The most distinctive feature of this site is a tryptophan, a broad aromatic surface on a helix near the target's C-terminal end, with an arginine one helical turn further along. The target is a UspA domain-containing protein from Bacteria candidate phyla, and the binder is a 72-residue minibinder. The structures are computed, and every shift in binding is a prediction, not a measurement.

Target sequence: MMAKRILVPLDRTQNSEAVLPLVYDLARGAGSTVRLLHVKPVPNNVVSDSGRVVAYADQEMTRLEAEGLTYMDALAAQLQDVPVERVVRFGNPAHEILLEAETFGADVIALTTAGRGRLRPTLSRSIAARISRKSTVPVLLLREPSRRRVPVSAESQSKVSSWAAASRS

Starting binder sequence: MSERLYSLRLIILIRYADATDPNDVEVYEVDVKPAPGLDDKVVDALMEAVAEVIETRAAREGDTVTLIVFEN

Predicted structure:
């Protein structure tokens, strides 16, 4: 089995979390370790309304790391009986994801991107494209799921057939 | 070492057993992107594993699933 160490980048949106059920099923089947990764921007000093520094950037990084770990703890409930590691990094998302893949020894990066039925300019599409281009391991991309109405009647079978044209063999 | 230049795309249509409207379908799209120097068999095996786990989950839930595979 090839997917033994699965890196899952997450950005606190429900969209980014859509890949987790698939990752869970893969990890259970392969006996994989899953590393959840959240990348945050490098923070600035926290300054009050009066201009006084109330938290320096390194103190803020410690606080933000704890928040990120708590976020990922909530998601780890979907991965019961799978070894799960949680990592927070600071920096450029695509860069940090690729570095963490090397550090973890990932053999696949699994992430969610924007779905077909909803076209928004988002960082997640740009980040996914950069990761796919530069990754030294396979990238599994789940597009955000969409709801469709597909009648089961005989009249709509031709549309479903053309949509379902050929499976690769 | 094989040189796969294109990704594999799996389109998944799931008709949930518990759907209020039986015409409702959820559509997933999963791409498996190769990496430079990676054996084609690894990419193919990963896509097959994805398809297998989706079919297994659907069968367990009583859902109907249709899978379509493309090269891009």
């Amino acid at each position: 089995m090839m997917a033994k160490r699965i890196l899952v980048p997450l950005d606190r949106t429900q969209n980014s979390e859509a890949v987790l059920p698939l990752v869970y099923d893969l990890a259970r089947g392969a006996g994989s370790t899953v590393r959840l990764l959240h990348v945050k921007p490098v923070p600035n000093n926290v300054v009050s309304d009066s201009g006084r520094v109330v938290a320096y950037a390194d103190q803020e990084m410690t606080r933000l790391e704890a928040e990120g770990l708590t976020y990922m703890d909530a998601l780890a409930a979907q991965l019961q009986d799978v070894p799960v590691e949680r990592v927070v990094r600071f920096g450029n998302p695509a860069h940090e994801i690729l570095l963490e893949a090397e550090t973890f020894g990932a053999d696949v990066i699994a992430l969610t991107t924007a779905g077909r039925g909803r076209l928004r300019p988002t960082l997640s599409r740009s980040i996914a494209a950069r990761i796919s281009r530069k990754s030294t391991v396979p990238v599994l991309l789940l597009r955000e799921p969409s709801r469709r109405r597909v009648p089961v009647s005989a009249e709509s079978q031709s549309k479903v057939s053309s949509w379902a044209a050929a499976s690769r063999s | 070492m094989s040189e796969r230049l294109y990704s594999l795309r799996l389109i998944i249509l799931i008709r949930y057993a518990d759907a209020t409207d039986p015409n409702d379908v959820e559509v997933y799209e999963v791409d498996v992107k190769p990496a430079p120097g990676l054996d084609d068999k690894v990419v193919d095996a990963l896509m097959e594993a994805v398809a297998e786990v989706i079919e297994t989950r659907a069968a367990r839930e009583g859902d109907t699933v249709t899978l379509i595979v493309f090269e891009n």

That tryptophan is W163, and the arginine is R168. Beside them the target offers an exposed strand edge running from V139 to R149, greasy at one end (V139, L140, L141, L142) and strongly basic at the other (R143, R147, R148, R149). A further helix contributes L22, D25 and L26. The starting binder lays its second strand, roughly residues 24 to 33, along that edge, pairing backbone to backbone, while its helix, from about residue 40 to 60, covers M2, L22, D25 and L26. The starting binder is the first parent, and each design below is compared with the parent of the moment.

The first design makes one change, D31T, in the middle of the binder's second strand. D31 pairs through its backbone with the target's L141, packs against that leucine, and forms a salt bridge with R143. Predicted affinity shows no clear change, so the parent stays. T31 keeps the backbone pairing but loses the salt bridge, and the pose shifts. The pairing may matter more here than the charge.

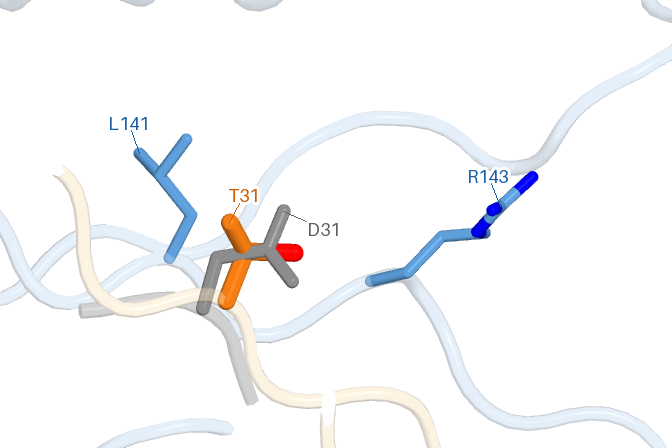
D31T in close-up, with the old side chain gray, the new one orange, and the target's L141 and R143 blue. Here and below, any dashes link polar atoms that lie close in one sampled model; only those that persist from model to model count as bonds in the text.

Next comes R57I, on the binder's helix. R57 forms a salt bridge with the target's D25. This design falls far behind in the prediction, and the parent is kept. I57 finds no lasting contact with the target, and the whole pose moves. The likely reason is that isoleucine, uncharged and nonpolar, has nothing to offer an aspartate.

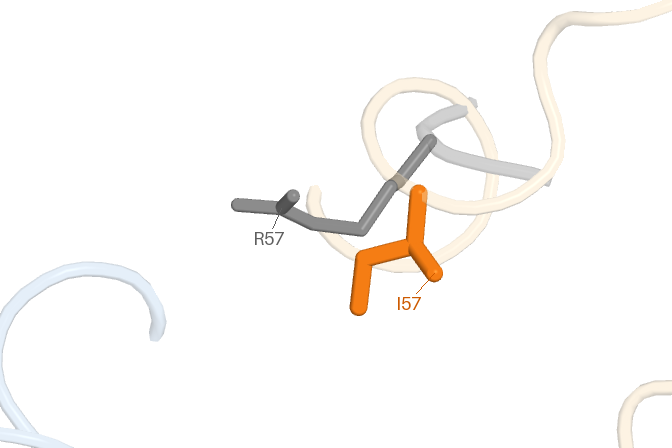
R57I, with the old binder laid onto the new pose; no target residue is close enough to be drawn.

K33V sits near the end of the second strand. K33 pairs through its backbone with V139 and lays its side chain against S132, V139 and L141. The design comes out ahead in the prediction and becomes the new parent. V33 keeps the backbone pairing and still packs against L141. Valine probably suits this greasy stretch better because it brings no charge into it.

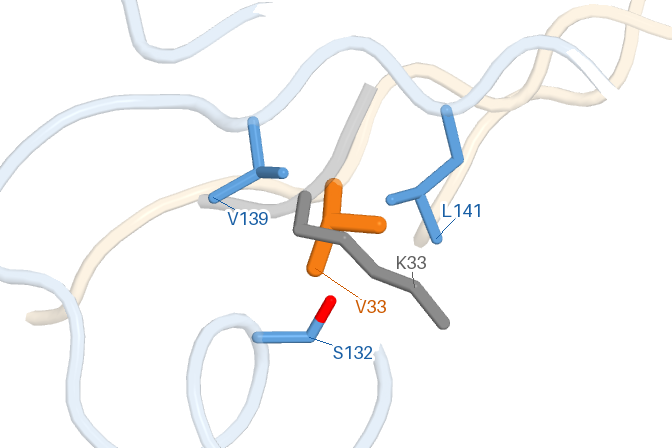
K33V in close-up, with the target's S132, V139 and L141.

Three changes arrive together in the next design: Y28T and D31T on the second strand, and L38V in the loop before the helix. In the parent, Y28 packs on L142 and P145, D31 pairs with L141 and bridges to R143, and L38 rests on P138. Predicted affinity increases, and this design is the new parent. T28 still touches L142 and P145, and its side chain now hydrogen-bonds to the backbone of R143; T31 keeps its pairing and packs on L141; V38 stays on P138. The new hydrogen bond may help, but the three changes are not separated. D31T alone made no clear difference in the earlier parent.

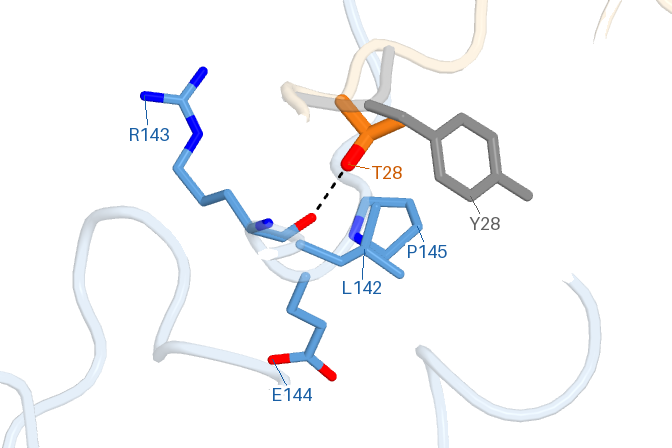
Y28T in close-up, with the target's L142, R143, E144 and P145.

V30I adds a little bulk to the second strand, where V30 packs on L140. The prediction shows no real difference, and the parent stands. I30 reaches L22, L140 and L142, but elsewhere L8 lets go of W163, the bridge from D24 to R149 goes, and T28 loses its hydrogen bond. The extra greasy contact may simply be offset by those losses.

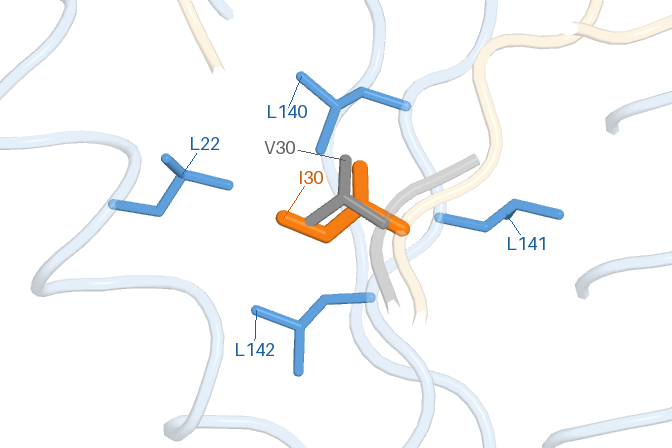
V30I in close-up, with the target's L22, L140, L141 and L142.

The next design combines D21A in a loop, L46R on the helix and V69L on the third strand. D21 bridges to R149, L46 packs on L140, and V69 packs on W163. Predicted affinity is about level, so nothing is carried forward. A21 retains only a faint touch on R149 and L69 has no lasting contact, while R46 packs on A3 and hydrogen-bonds to the backbone of M1. The pose also shifts, so gains and losses can't be assigned to single changes.

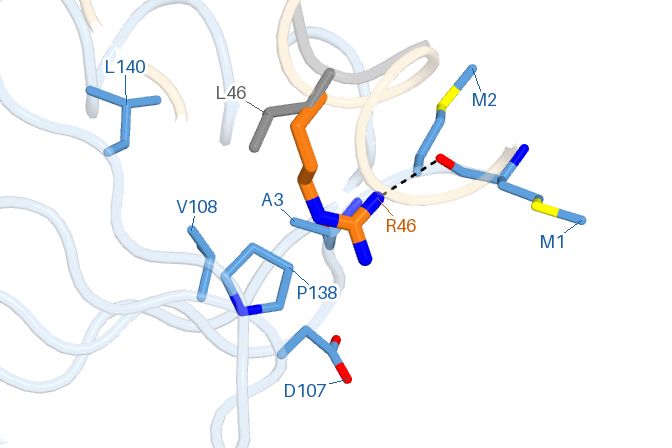
L46R in close-up, with the target's M1, M2, A3, D107, V108, P138 and L140.

D44E keeps the charge and lengthens the side chain. On the helix, D44 packs on A164 and R168 and forms a salt bridge with R168. The design is predicted to bind about as well as the parent, which remains in place. E44 holds no steady contact, so the bridge to R168 probably contributes little to the prediction.

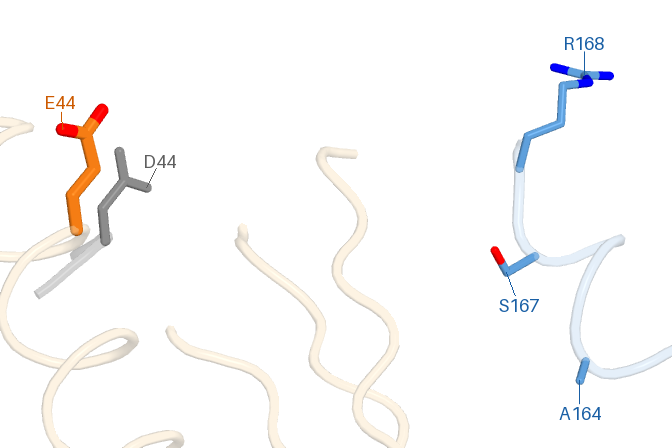
D44E in close-up, with the target's A164, S167 and R168.

N23Y, A35N and D40E come as a set. N23, in the loop before the second strand, pairs through its backbone with V150 and packs on P151; A35 packs on T136, V137 and P138; D40 packs on R168. This design comes out behind in the prediction, and the parent is retained. Y23 keeps the pairing and spreads over R149, V150, P151 and V152. N35 shifts to S135, packing on it and hydrogen-bonding to its backbone, while E40 hardly reaches R168. More contact at position 23 doesn't rescue the set, and the contacts don't show which change is at fault.

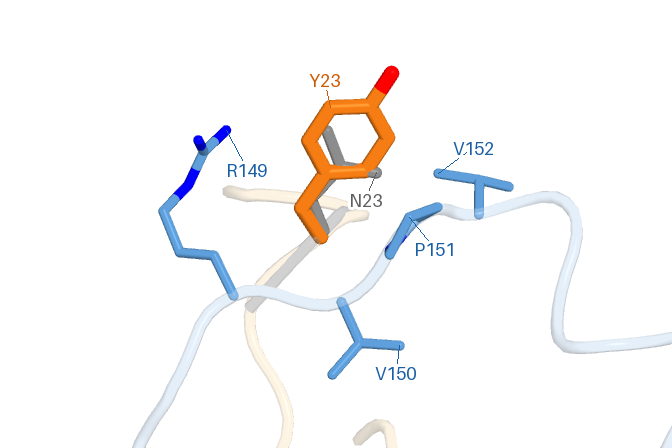
N23Y in close-up, with the target's R149, V150, P151 and V152.

L46Y returns to the helix position that packs on L140. Predicted affinity holds steady, and the parent does not change. Y46 leaves L140 for M2, A3, V108 and P138. A large aromatic side chain can plausibly replace one greasy contact with several others, though V42 loses M2 in the process.

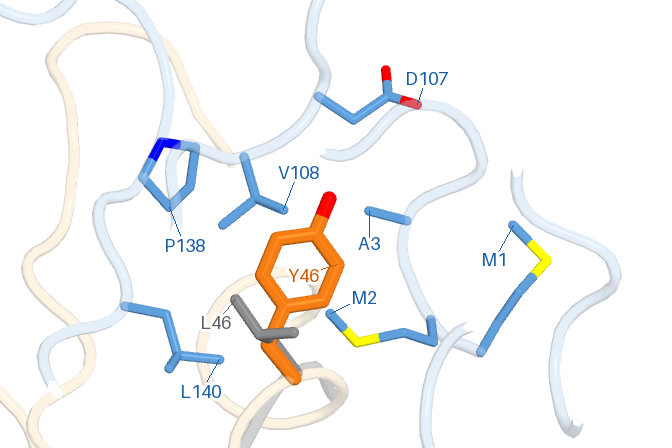
L46Y in close-up, with the target's M1, M2, A3, D107, V108, P138 and L140.

R57N revisits the residue that bridges to D25, this time with a shorter, uncharged but polar side chain. The prediction puts the design level with the parent, which stays. N57 hydrogen-bonds to D25. Set beside R57I, this suggests that D25 needs a polar partner more than a positively charged one.

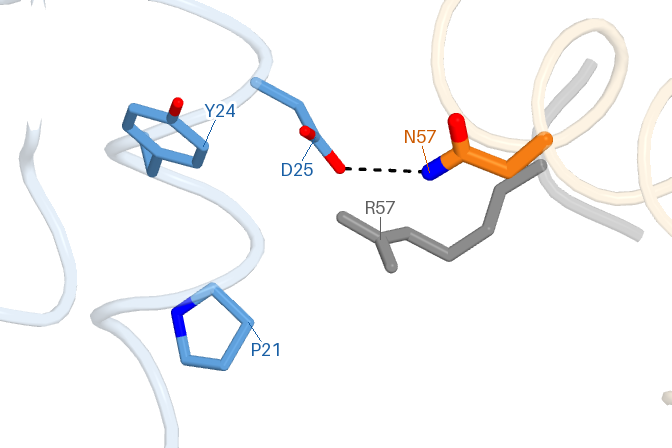
R57N in close-up, with the target's P21, Y24 and D25.

Another trio follows: N23K in the loop, with L67H and I68L on the third strand. N23 pairs with V150 and packs on P151, L67 packs on V160, and I68 has no steady contact. Predicted affinity barely differs, and the parent is kept. K23 retains the pairing and packs on V150, H67 only grazes Q157, and L68 picks up R168. R15 loses its contacts with V150 and V152, so the level result may reflect small effects that cancel.

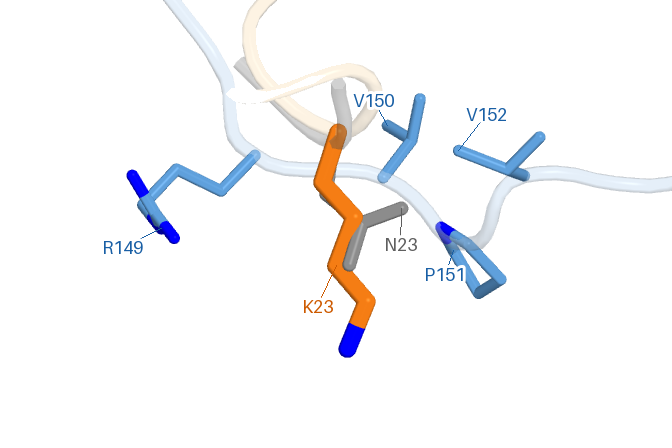
N23K in close-up, with the target's R149, V150, P151 and V152.

E48R, T66Q and V69N all sit around the C-terminal helix of the target. E48 packs on W163 and A164, V69 packs on W163, and T66 makes only slight contact with E155 and S158. There is again no clear change in the prediction, and the parent holds. None of the three new side chains keeps a steady contact. The touches on W163 from positions 48 and 69 therefore seem to add little to predicted affinity.

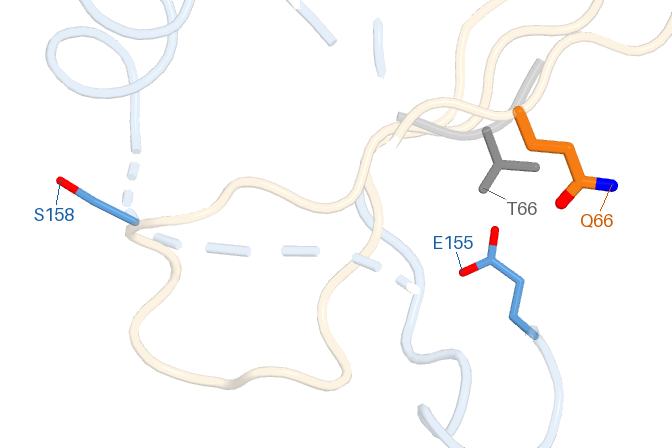
T66Q in close-up, with the target's E155 and S158.

L67I rearranges a side chain without changing its size or its greasy character; L67 packs on V160. The design is indistinguishable from the parent in the prediction, and the parent remains. I67 slips off V160 to a light touch on S161, which suggests that this contact is not critical.

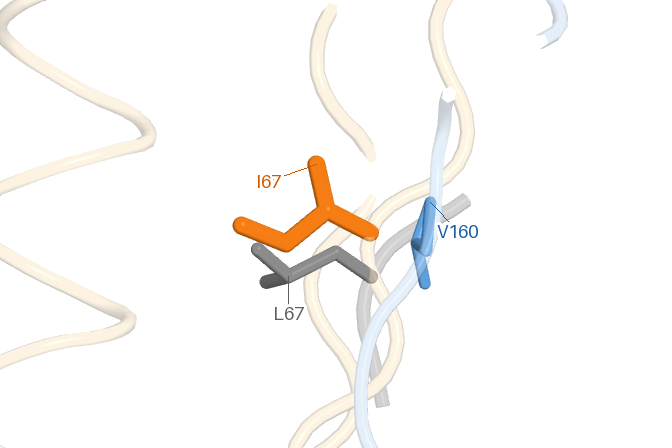
L67I in close-up, with the target's V160.

V25W puts a large aromatic on the second strand, where V25 pairs with R148 and packs on R148 and V150. Predicted affinity is essentially unchanged, so the parent stays. W25 keeps the pairing and the packing on V150 but not the packing on R148. R15 also loses its contacts with V150 and V152, and the added bulk brings no visible gain.

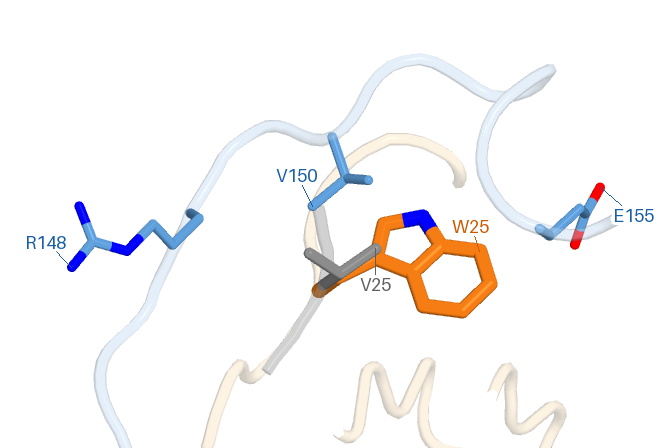
V25W in close-up, with the target's R148, V150 and E155.

N23S, V32E and A51I are made together. N23 pairs with V150 and packs on P151, V32 lightly touches P138 and V139, and A51, on the helix, packs on V160. The design lands far behind in the prediction, and the parent is kept. S23 preserves the pairing, E32 lies against L140, I51 loses steady contact, and the pose shifts. An acid against a leucine is a plausible liability, but nothing here isolates it.

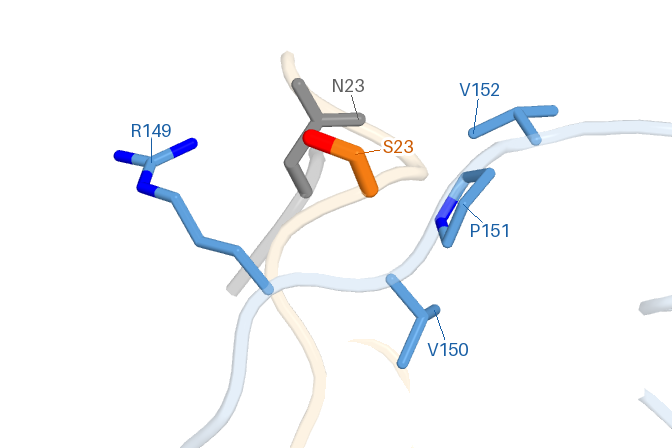
N23S in close-up, with the target's R149, V150, P151 and V152.

T31V, D40M and D44Q form the next set. T31 pairs with L141 and packs on it; D40 packs on R168; D44 packs on A164 and R168 and bridges to R168. The prediction gives no clear preference, and the parent is unchanged. V31 keeps both contacts with L141, M40 has no steady contact, and Q44 moves to W163. Valine and threonine are similar in size, which fits the unchanged contacts at position 31.

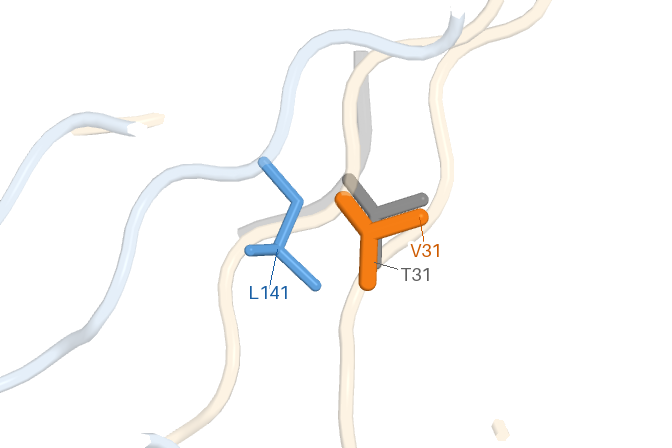
T31V in close-up, with the target's L141.

R15W on the first strand, D39E in the loop and V53I on the helix are tested as one design. R15 hydrogen-bonds to the backbone of V150, packs on V152 and bridges to E155; D39 touches nothing steadily; V53 packs on D25 and L26. Predicted affinity comes out about equal, and the parent stays. W15 loses all of its contacts and E39 gains none, while I53 adds L22. The contacts alone do not explain why so much can be lost around position 15 at no clear cost.

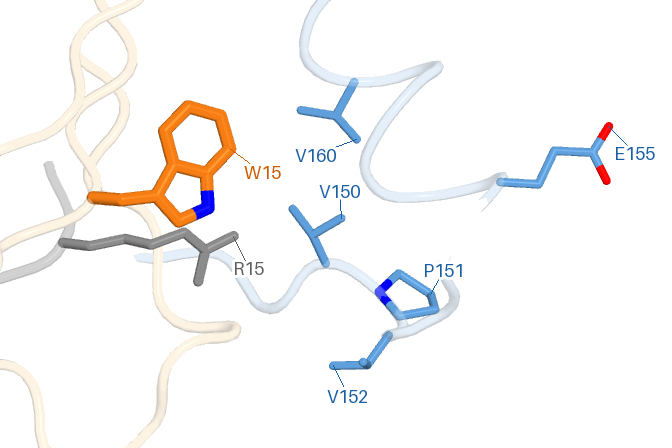
R15W in close-up, with the target's V150, P151, V152, E155 and V160.

The best design overall is therefore the one carrying K33V, Y28T, D31T and L38V. It comes out ahead of the starting binder in the prediction, and its modelled interface is confident.

Final binder sequence: MSERLYSLRLIILIRYADATDPNDVEVTEVTVVPAPGVDDKVVDALMEAVAEVIETRAAREGDTVTLIVFEN

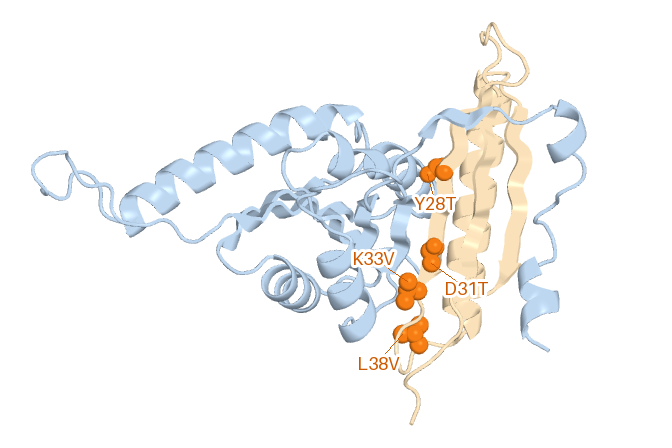
The whole final complex, target pale blue and binder pale orange, with the side chains that differ from the start as orange spheres.

What this target wants, as far as the predictions show, is a strand laid along its exposed edge. Binder positions 25, 27, 29, 31 and 33 carry that pairing, meeting R148, S146, R143, L141 and V139 in turn. At the greasy end, the predictions favor a small, uncharged, branched side chain: valine at 33 is the clearest gain, and threonine or valine serves at 31. Toward the basic end, E29 matches the charge of R143, though no design tests it. Threonine at 28 and valine at 38 belong to the best design, but their separate shares are unknown.

On the helix, position 57 needs a polar side chain facing D25. Arginine and asparagine both serve, while isoleucine is the change to avoid. Position 46, over M2 and L140, accepts leucine or tyrosine, and arginine only as part of a set that moves the pose. Around W163 and R168, positions 44, 48, 67 and 69 tolerate substitution, so contacts there look like weak levers. More contact is not a reliable guide either: larger side chains at 25 and 30 bring no clear predicted gain.

Two cautions stay provisional because the changes came in groups. An acid at 32, against L140, appears in a design that falls far behind, and tyrosine at 23 appears in one that falls behind. Position 23 keeps its backbone pairing with V150 in every version tried, so that pairing alone does not secure a good prediction.